# Tuning a helical minibinder against a RelE/ParE family toxin

The target is a type II toxin-antitoxin system RelE/ParE family toxin from Phyllobacteriaceae.

Target sequence: MKTSLSPAALADLAEILKLLATESPSAARGFRERFRNVRTLLANYPAVGRQTDDPSLRCVNPGRYPYLVFFEVVGTQVVIMRIMHGARDPRSMPATPS

Starting design: MKLTKKEKDKIEDKLEDYIFEILEQEAIIESLYKKLQKAYKTDNDPKERKQLEKELKEQEDLRAKTIFKYYKLMKKLQ

A model of the two together, with the target as the first chain:
Amino acid sequence: MKTSLSPAALADLAEILKLLATESPSAARGFRERFRNVRTLLANYPAVGRQTDDPSLRCVNPGRYPYLVFFEVVGTQVVIMRIMHGARDPRSMPATPS
Amino acid sequence: MKLTKKEKDKIEDKLEDYIFEILEQEAIIESLYKKLQKAYKTDNDPKERKQLEKELKEQEDLRAKTIFKYYKLMKKLQ
């Protein structure tokens, strides 16, 4: 399947990369590389995540603690909706009420 | 010689990889810029400021190269 990022997910990715670059350039690079692997996983195995309370939204934890990837299957495409750093997200859903 | 769907999808995947690379490079540039601002405010060691400026220039050059690769590959879809 083809994968893509929503505008919100792209902003999440940019923010996570900024936080990690403060620690070191290698931390930011490592995350970008791991994220590329997540895209490949979802393209090949879109059923791998768990369904959230939103029936259209699935979530995967790619086995390393620092992040959760929320996605939808739209037709024949996987759309990554949000990316949340696990240490900073107390289990909220991407659609946060105000 | 028109691109197949499989060839277009592969090119688009690579383009997205370049976008992620650019985002990483921008994040590092921003971090280096903030460190430079702090170094100027605290009247820090001139050698440290020069090293940070060198690292910033290197990252800006990498970003420029990645942007060029992105647009060069993008032209294959047109």

The 78-residue binder lays its first helix across a mostly helical surface. Its F20, L23, A27 and I28 make nonpolar contacts, while acidic side chains pair with target K2, K18, R29, R32, R36 and R39. All structures and binding effects here are computed and have not been tested experimentally.

Mutations are named by binder position and lie in the first helix unless noted. Each trial modifies the current lead, initially the starting design.

## Trial 1: F20A

Is the F20A variant predicted to be the better binder?

Result: No, it is predicted to be far worse. Binder F20 packs against target L5, L13, R32, F35 and R39. With alanine the complex cannot be modelled reliably, probably because a methyl group leaves this largely nonpolar patch unfilled.

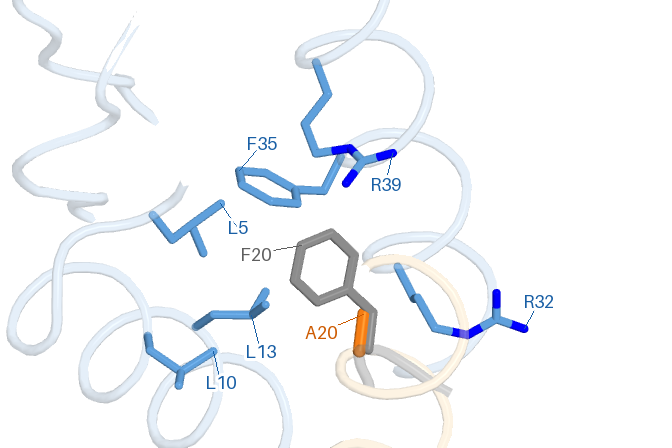
F20A overlaid on the earlier pose near target L5, L13 and F35, with the old side chain gray, the new one orange and target residues blue. Here and below, any dashes link polar atoms that lie close in one sampled model; the text counts only contacts that most of the models share.

## Trial 2: D13E and F20E

Hypothetically, would D13E with F20E make binding worse or better?

Result: Much worse, by prediction. Binder D13 forms a salt bridge with target R39, and F20 covers nonpolar surface. The variant finds no dependable placement. Burying a charge at position 20 is a plausible cause, though D13E may contribute.

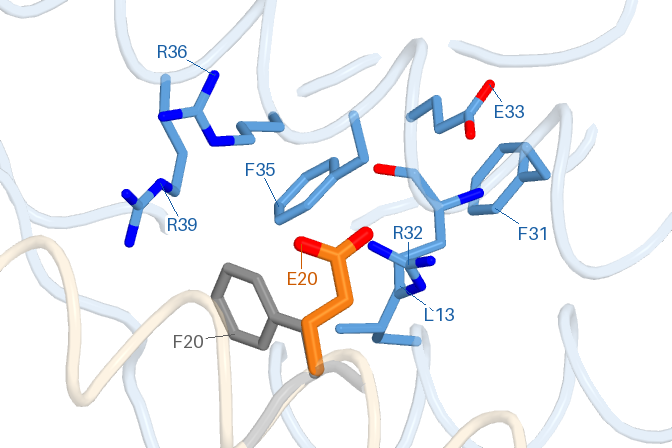
F20E overlaid on the earlier pose near target L13, F35 and R39.

## Trial 3: A27F

Would A27F leave the binder holding the target any differently?

Result: Yes, far more weakly in the model. Binder A27 nestles against target L17 and K18. The variant's position is uncertain, suggesting that the helices sit too close here to admit a ring.

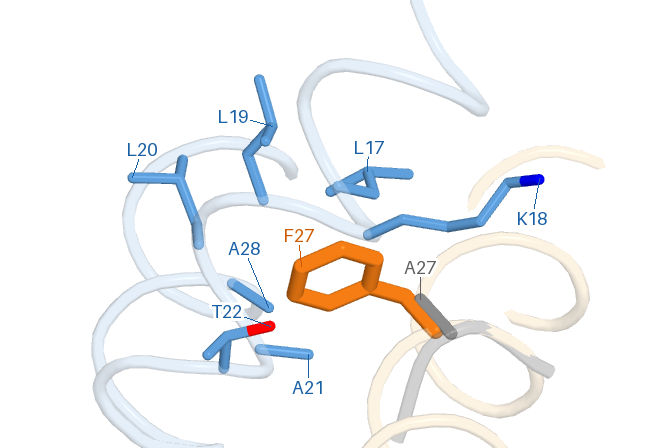
A27F overlaid on the earlier pose near target L17, K18 and A21.

## Trial 4: E24L

Is the E24L variant predicted to bind better?

Result: Yes, it is predicted to be far better and becomes the current lead. Binder L24 gives up glutamate's salt bridges with target R29 and R32, but still packs against both and A28, and newly reaches L17. The site seems to favor nonpolar burial over charge pairing.

Nearby, binder D17 trades its salt bridge with target R39 for one with R32, plus a backbone hydrogen bond. Binder F20 gains target L10, while binder E16 stops packing against target R39.

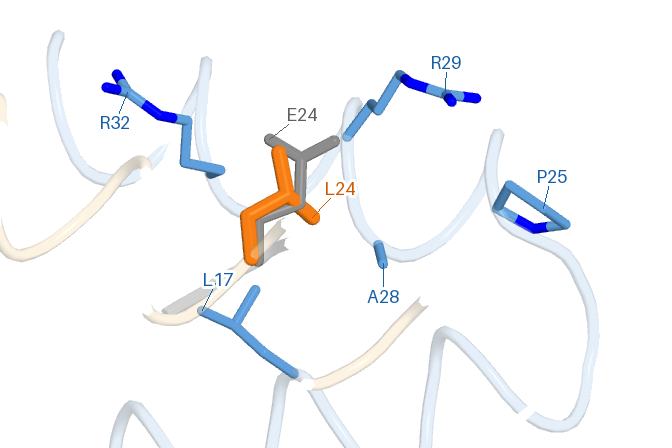
E24L beside target L17, A28, R29 and R32.

## Trial 5: I28Y

Hypothetically, would I28Y weaken or strengthen binding?

Result: It is expected to weaken it greatly. Binder I28 rests on target P25 and R29, whereas the tyrosine variant yields no trustworthy arrangement. A long, rigid ring may fit poorly where a compact aliphatic group sits well.

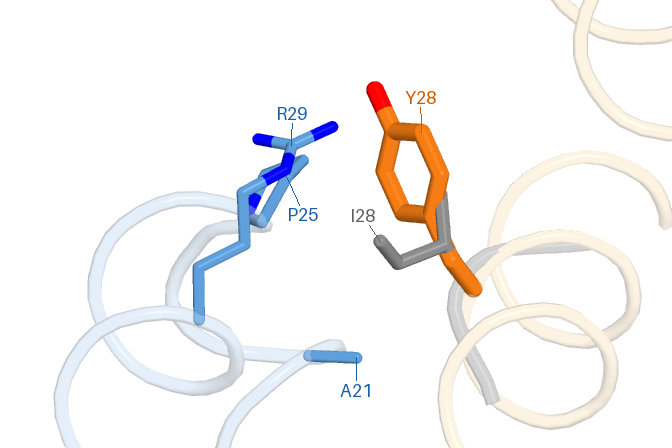
I28Y overlaid on the earlier pose near target A21, P25 and R29.

## Trial 6: D9W, D17Y, A27Q and E30Q

Would D9W, D17Y, A27Q and E30Q together change binding?

Result: Yes, predicted binding is far weaker. The mutations remove the charges pairing binder D9 with target K2, binder D17 with target R32 and R36, and binder E30 with target K18. They also enlarge the snug binder A27. No clear binding mode emerges, and the blame cannot be divided.

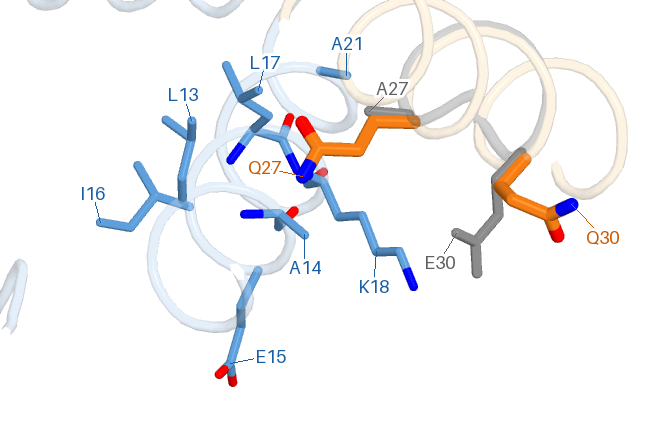
A27Q and E30Q overlaid on the earlier pose near target A14, L17 and K18.

## Trial 7: E16D and E21L

Is the variant with E16D and E21L predicted to be the better binder?

Result: No, it is predicted to be much worse. Binder D16 preserves the salt bridge with target R39, but L21 only packs against target R32, where E21 pairs with its charge. Binder D17 also loses its backbone hydrogen bond to target R32, and binder L23 leaves target A14. Weaker polar contacts around that arginine may explain the drop.

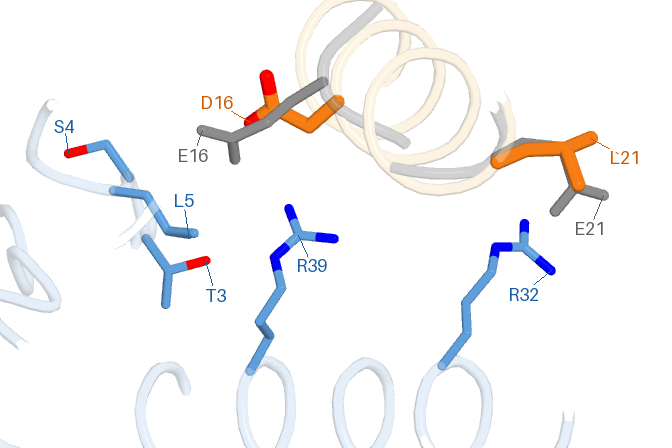
E16D and E21L with target L5, R32 and R39.

## Trial 8: L23F

Hypothetically, would L23F hurt or help binding?

Result: It is predicted to hurt badly. Binder L23 fits against target L10, L13 and A14, and phenylalanine leaves the docking unresolved. Both side chains are hydrophobic, so shape probably matters here.

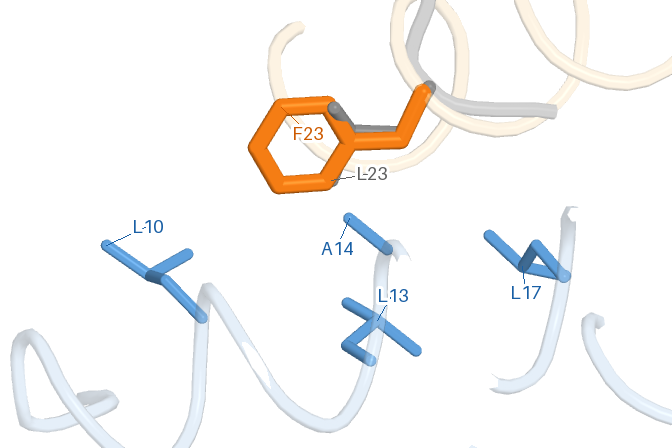
L23F beside target L10, L13 and A14.

## Trial 9: I19N and I28N

Would I19N with I28N make any difference to binding?

Result: Yes, modelled binding is far weaker. Binder I19 only grazes target L10, while I28 covers target P25 and R29. The variant has no convincing placement. Asparagine offers little nonpolar surface and is a poor helix former, so either mutation could be responsible.

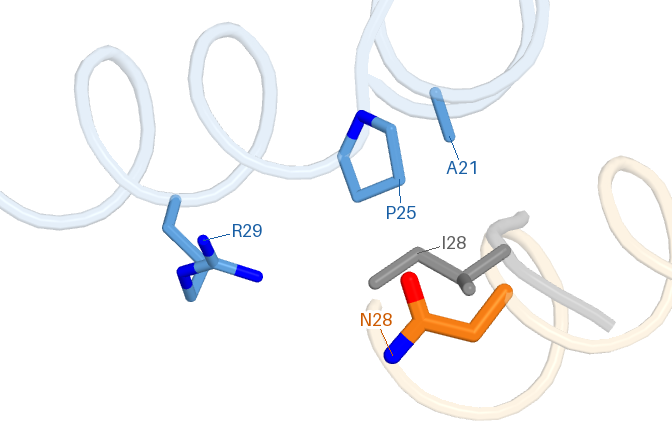
I28N beside target A21, P25 and R29.

## Trial 10: E16Y, D17E, F20H and E30D

Is the variant with E16Y, D17E, F20H and E30D predicted to bind better?

Result: No, it is predicted to be far worse, and its orientation is uncertain. Binder position 16 loses the charge facing target R39, position 20 becomes more polar, and the acids facing target R32, R36 and K18 change length. Histidine may suit the nonpolar patch poorly, but its effect is not isolated.

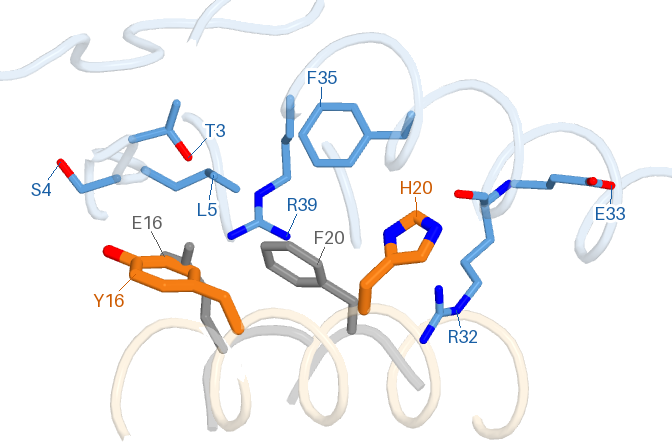
E16Y and F20H overlaid on the earlier pose near target L5, F35 and R39.

## Trial 11: E16D and L32F

Hypothetically, would E16D with L32F make binding worse or better?

Result: Better, by prediction, and both mutations enter the current lead. Binder D16 keeps the salt bridge with target R39. Binder F32 reaches target P25, where leucine has no lasting contact, although binder S31 loses its hydrogen bond to the backbone of target A21.

Stacking a ring on proline may supply the gain, but neither mutation is tested alone. Since E16D is tolerated here, E21L looks the likelier liability in trial 7.

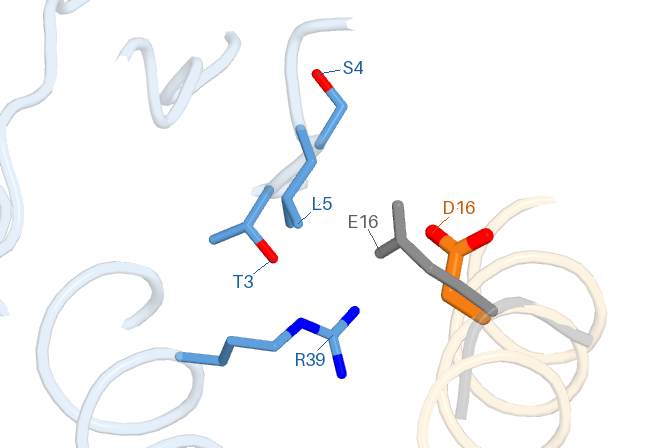
E16D beside target T3, S4, L5 and R39.

## Trial 12: L23K and Q59K

Would L23K with Q59K alter binding?

Result: Yes, it is expected to be far weaker, with no reliable model of the complex. Binder L23 packs against target L13 and A14, while Q59, in the second helix, just brushes target R29. The lysines could be costly by burying a charge and by repelling that arginine, respectively.

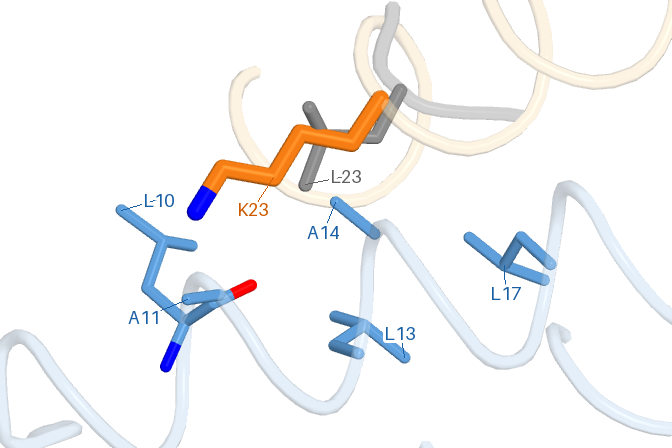
L23K overlaid on the earlier pose near target L10, L13 and A14.

## Trial 13: D17Y

Is the D17Y variant predicted to be the better binder?

Result: No, it is predicted to be far worse. Binder D17 bridges target R32 and R36 and makes a backbone hydrogen bond to R32, whereas tyrosine holds no stable contact. Binder D13 also loses target R39, and binder F20 loses target L5 and L10. An acid here appears to anchor the neighboring helix turns.

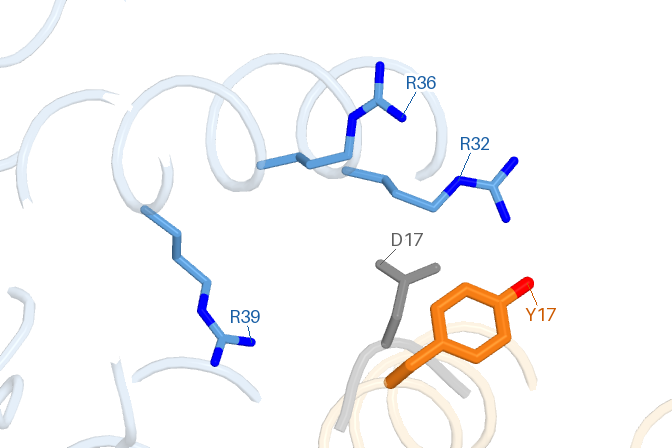
D17Y beside target R32, R36 and R39.

## Trial 14: I28Y and E30L

Hypothetically, would I28Y with E30L reduce or improve binding?

Result: It is predicted to reduce it sharply, leaving the placement in doubt. Binder I28 packs against target P25 and R29, while E30 now only skims target K18. I28Y alone is damaging in trial 5, so it may suffice to explain this outcome.

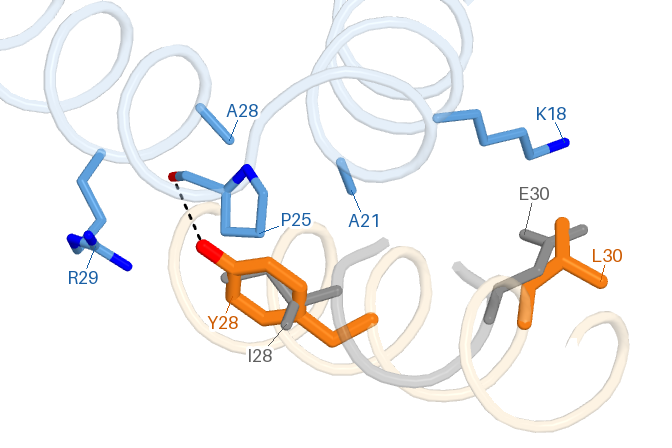
I28Y and E30L with target K18, P25 and R29.

## Trial 15: D16W and L23Y

Would D16W with L23Y leave binding any different?

Result: Yes, computed binding is far weaker. Binder W16 replaces a salt bridge to target R39 with packing against S4, L5, L10 and R39. Binder Y23 keeps target A14 but exchanges L13 for L10, which binder F20 no longer reaches. The rings may disturb the central fit despite adding contacts.

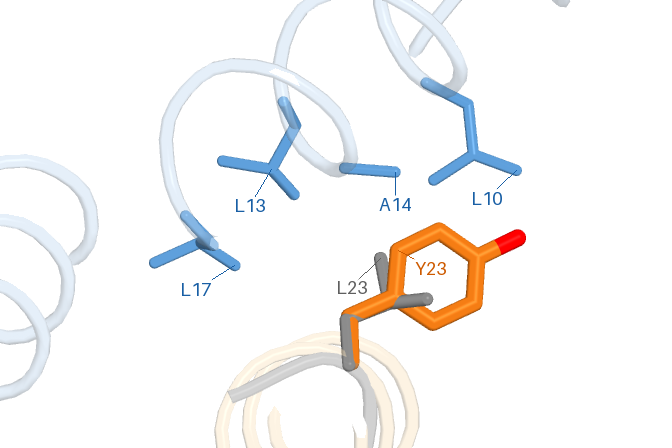
L23Y beside target L10, L13 and A14.

## Trial 16: D45P

Is the D45P variant predicted to bind better?

Result: No, it is predicted to be comparable, and the current lead stands. Binder position 45 lies in a loop, where neither side chain engages the target consistently.

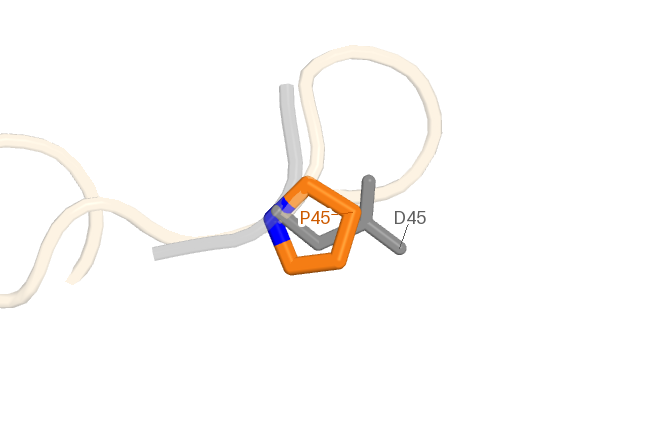
D45P, with no target residue close enough to draw.

## Trial 17: D13N, D17E, F20I and I28L

Hypothetically, would D13N, D17E, F20I and I28L together make binding worse or better?

Result: Better, by prediction, and all four are kept. Binder N13 trades its salt bridge with target R39 for a backbone hydrogen bond to that residue. It also hydrogen-bonds to the backbone of target M1 and T3 and packs against K2. The longer binder E17 retains aspartate's contacts, adds a salt bridge with target R39 and packs against R36.

Binder I20 keeps target L13, R32, F35 and R39 but releases L5 and L10, while binder L28 preserves packing on target P25 and R29. Binder E12 gains packing on target K2, binder S31 regains its hydrogen bond to target A21, and binder D16 loses its salt bridge. The wider polar network may drive the improvement, but no mutation can be credited alone.

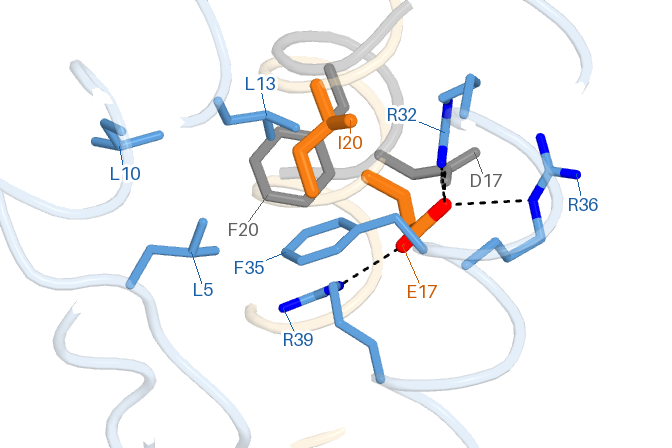
F20I and D17E with target L13, R32, F35, R36 and R39.

## What this target wants

The best design carries D13N, E16D, D17E, F20I, E24L, I28L and L32F. Its interface is confidently modelled, and it is predicted to bind far better than the starting design.

Final sequence: MKLTKKEKDKIENKLDEYIIEILLQEALIESFYKKLQKAYKTDNDPKERKQLEKELKEQEDLRAKTIFKYYKLMKKLQ

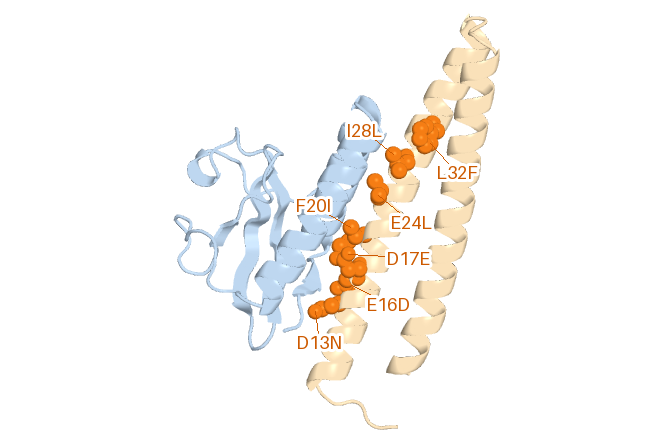
The final complex, with the target pale blue, the binder pale orange and side chains that differ from the start as orange spheres.

The predictions favor a nonpolar stripe along the binder's first helix: phenylalanine or isoleucine at 20, leucine at 23 and 24, small alanine at 27, and isoleucine or leucine at 28. It covers target L13, A14, L17, A28, P25 and F35. Leucine at binder position 24 is the clearest single gain, and phenylalanine at 32 may usefully extend the stripe.

Alongside it, the models favor acids at binder positions 17 and 21, facing the target's R32, R36 and R39 cluster. Binder E12 and N13 engage the target's N-terminus, and binder S31 hydrogen-bonds to the backbone of target A21.

The predictions argue against alanine at binder position 20, tyrosine at 17, and aromatic rings at 23, 27 or 28. Polar or charged replacements within the stripe also fare poorly, though these are tested only in combination.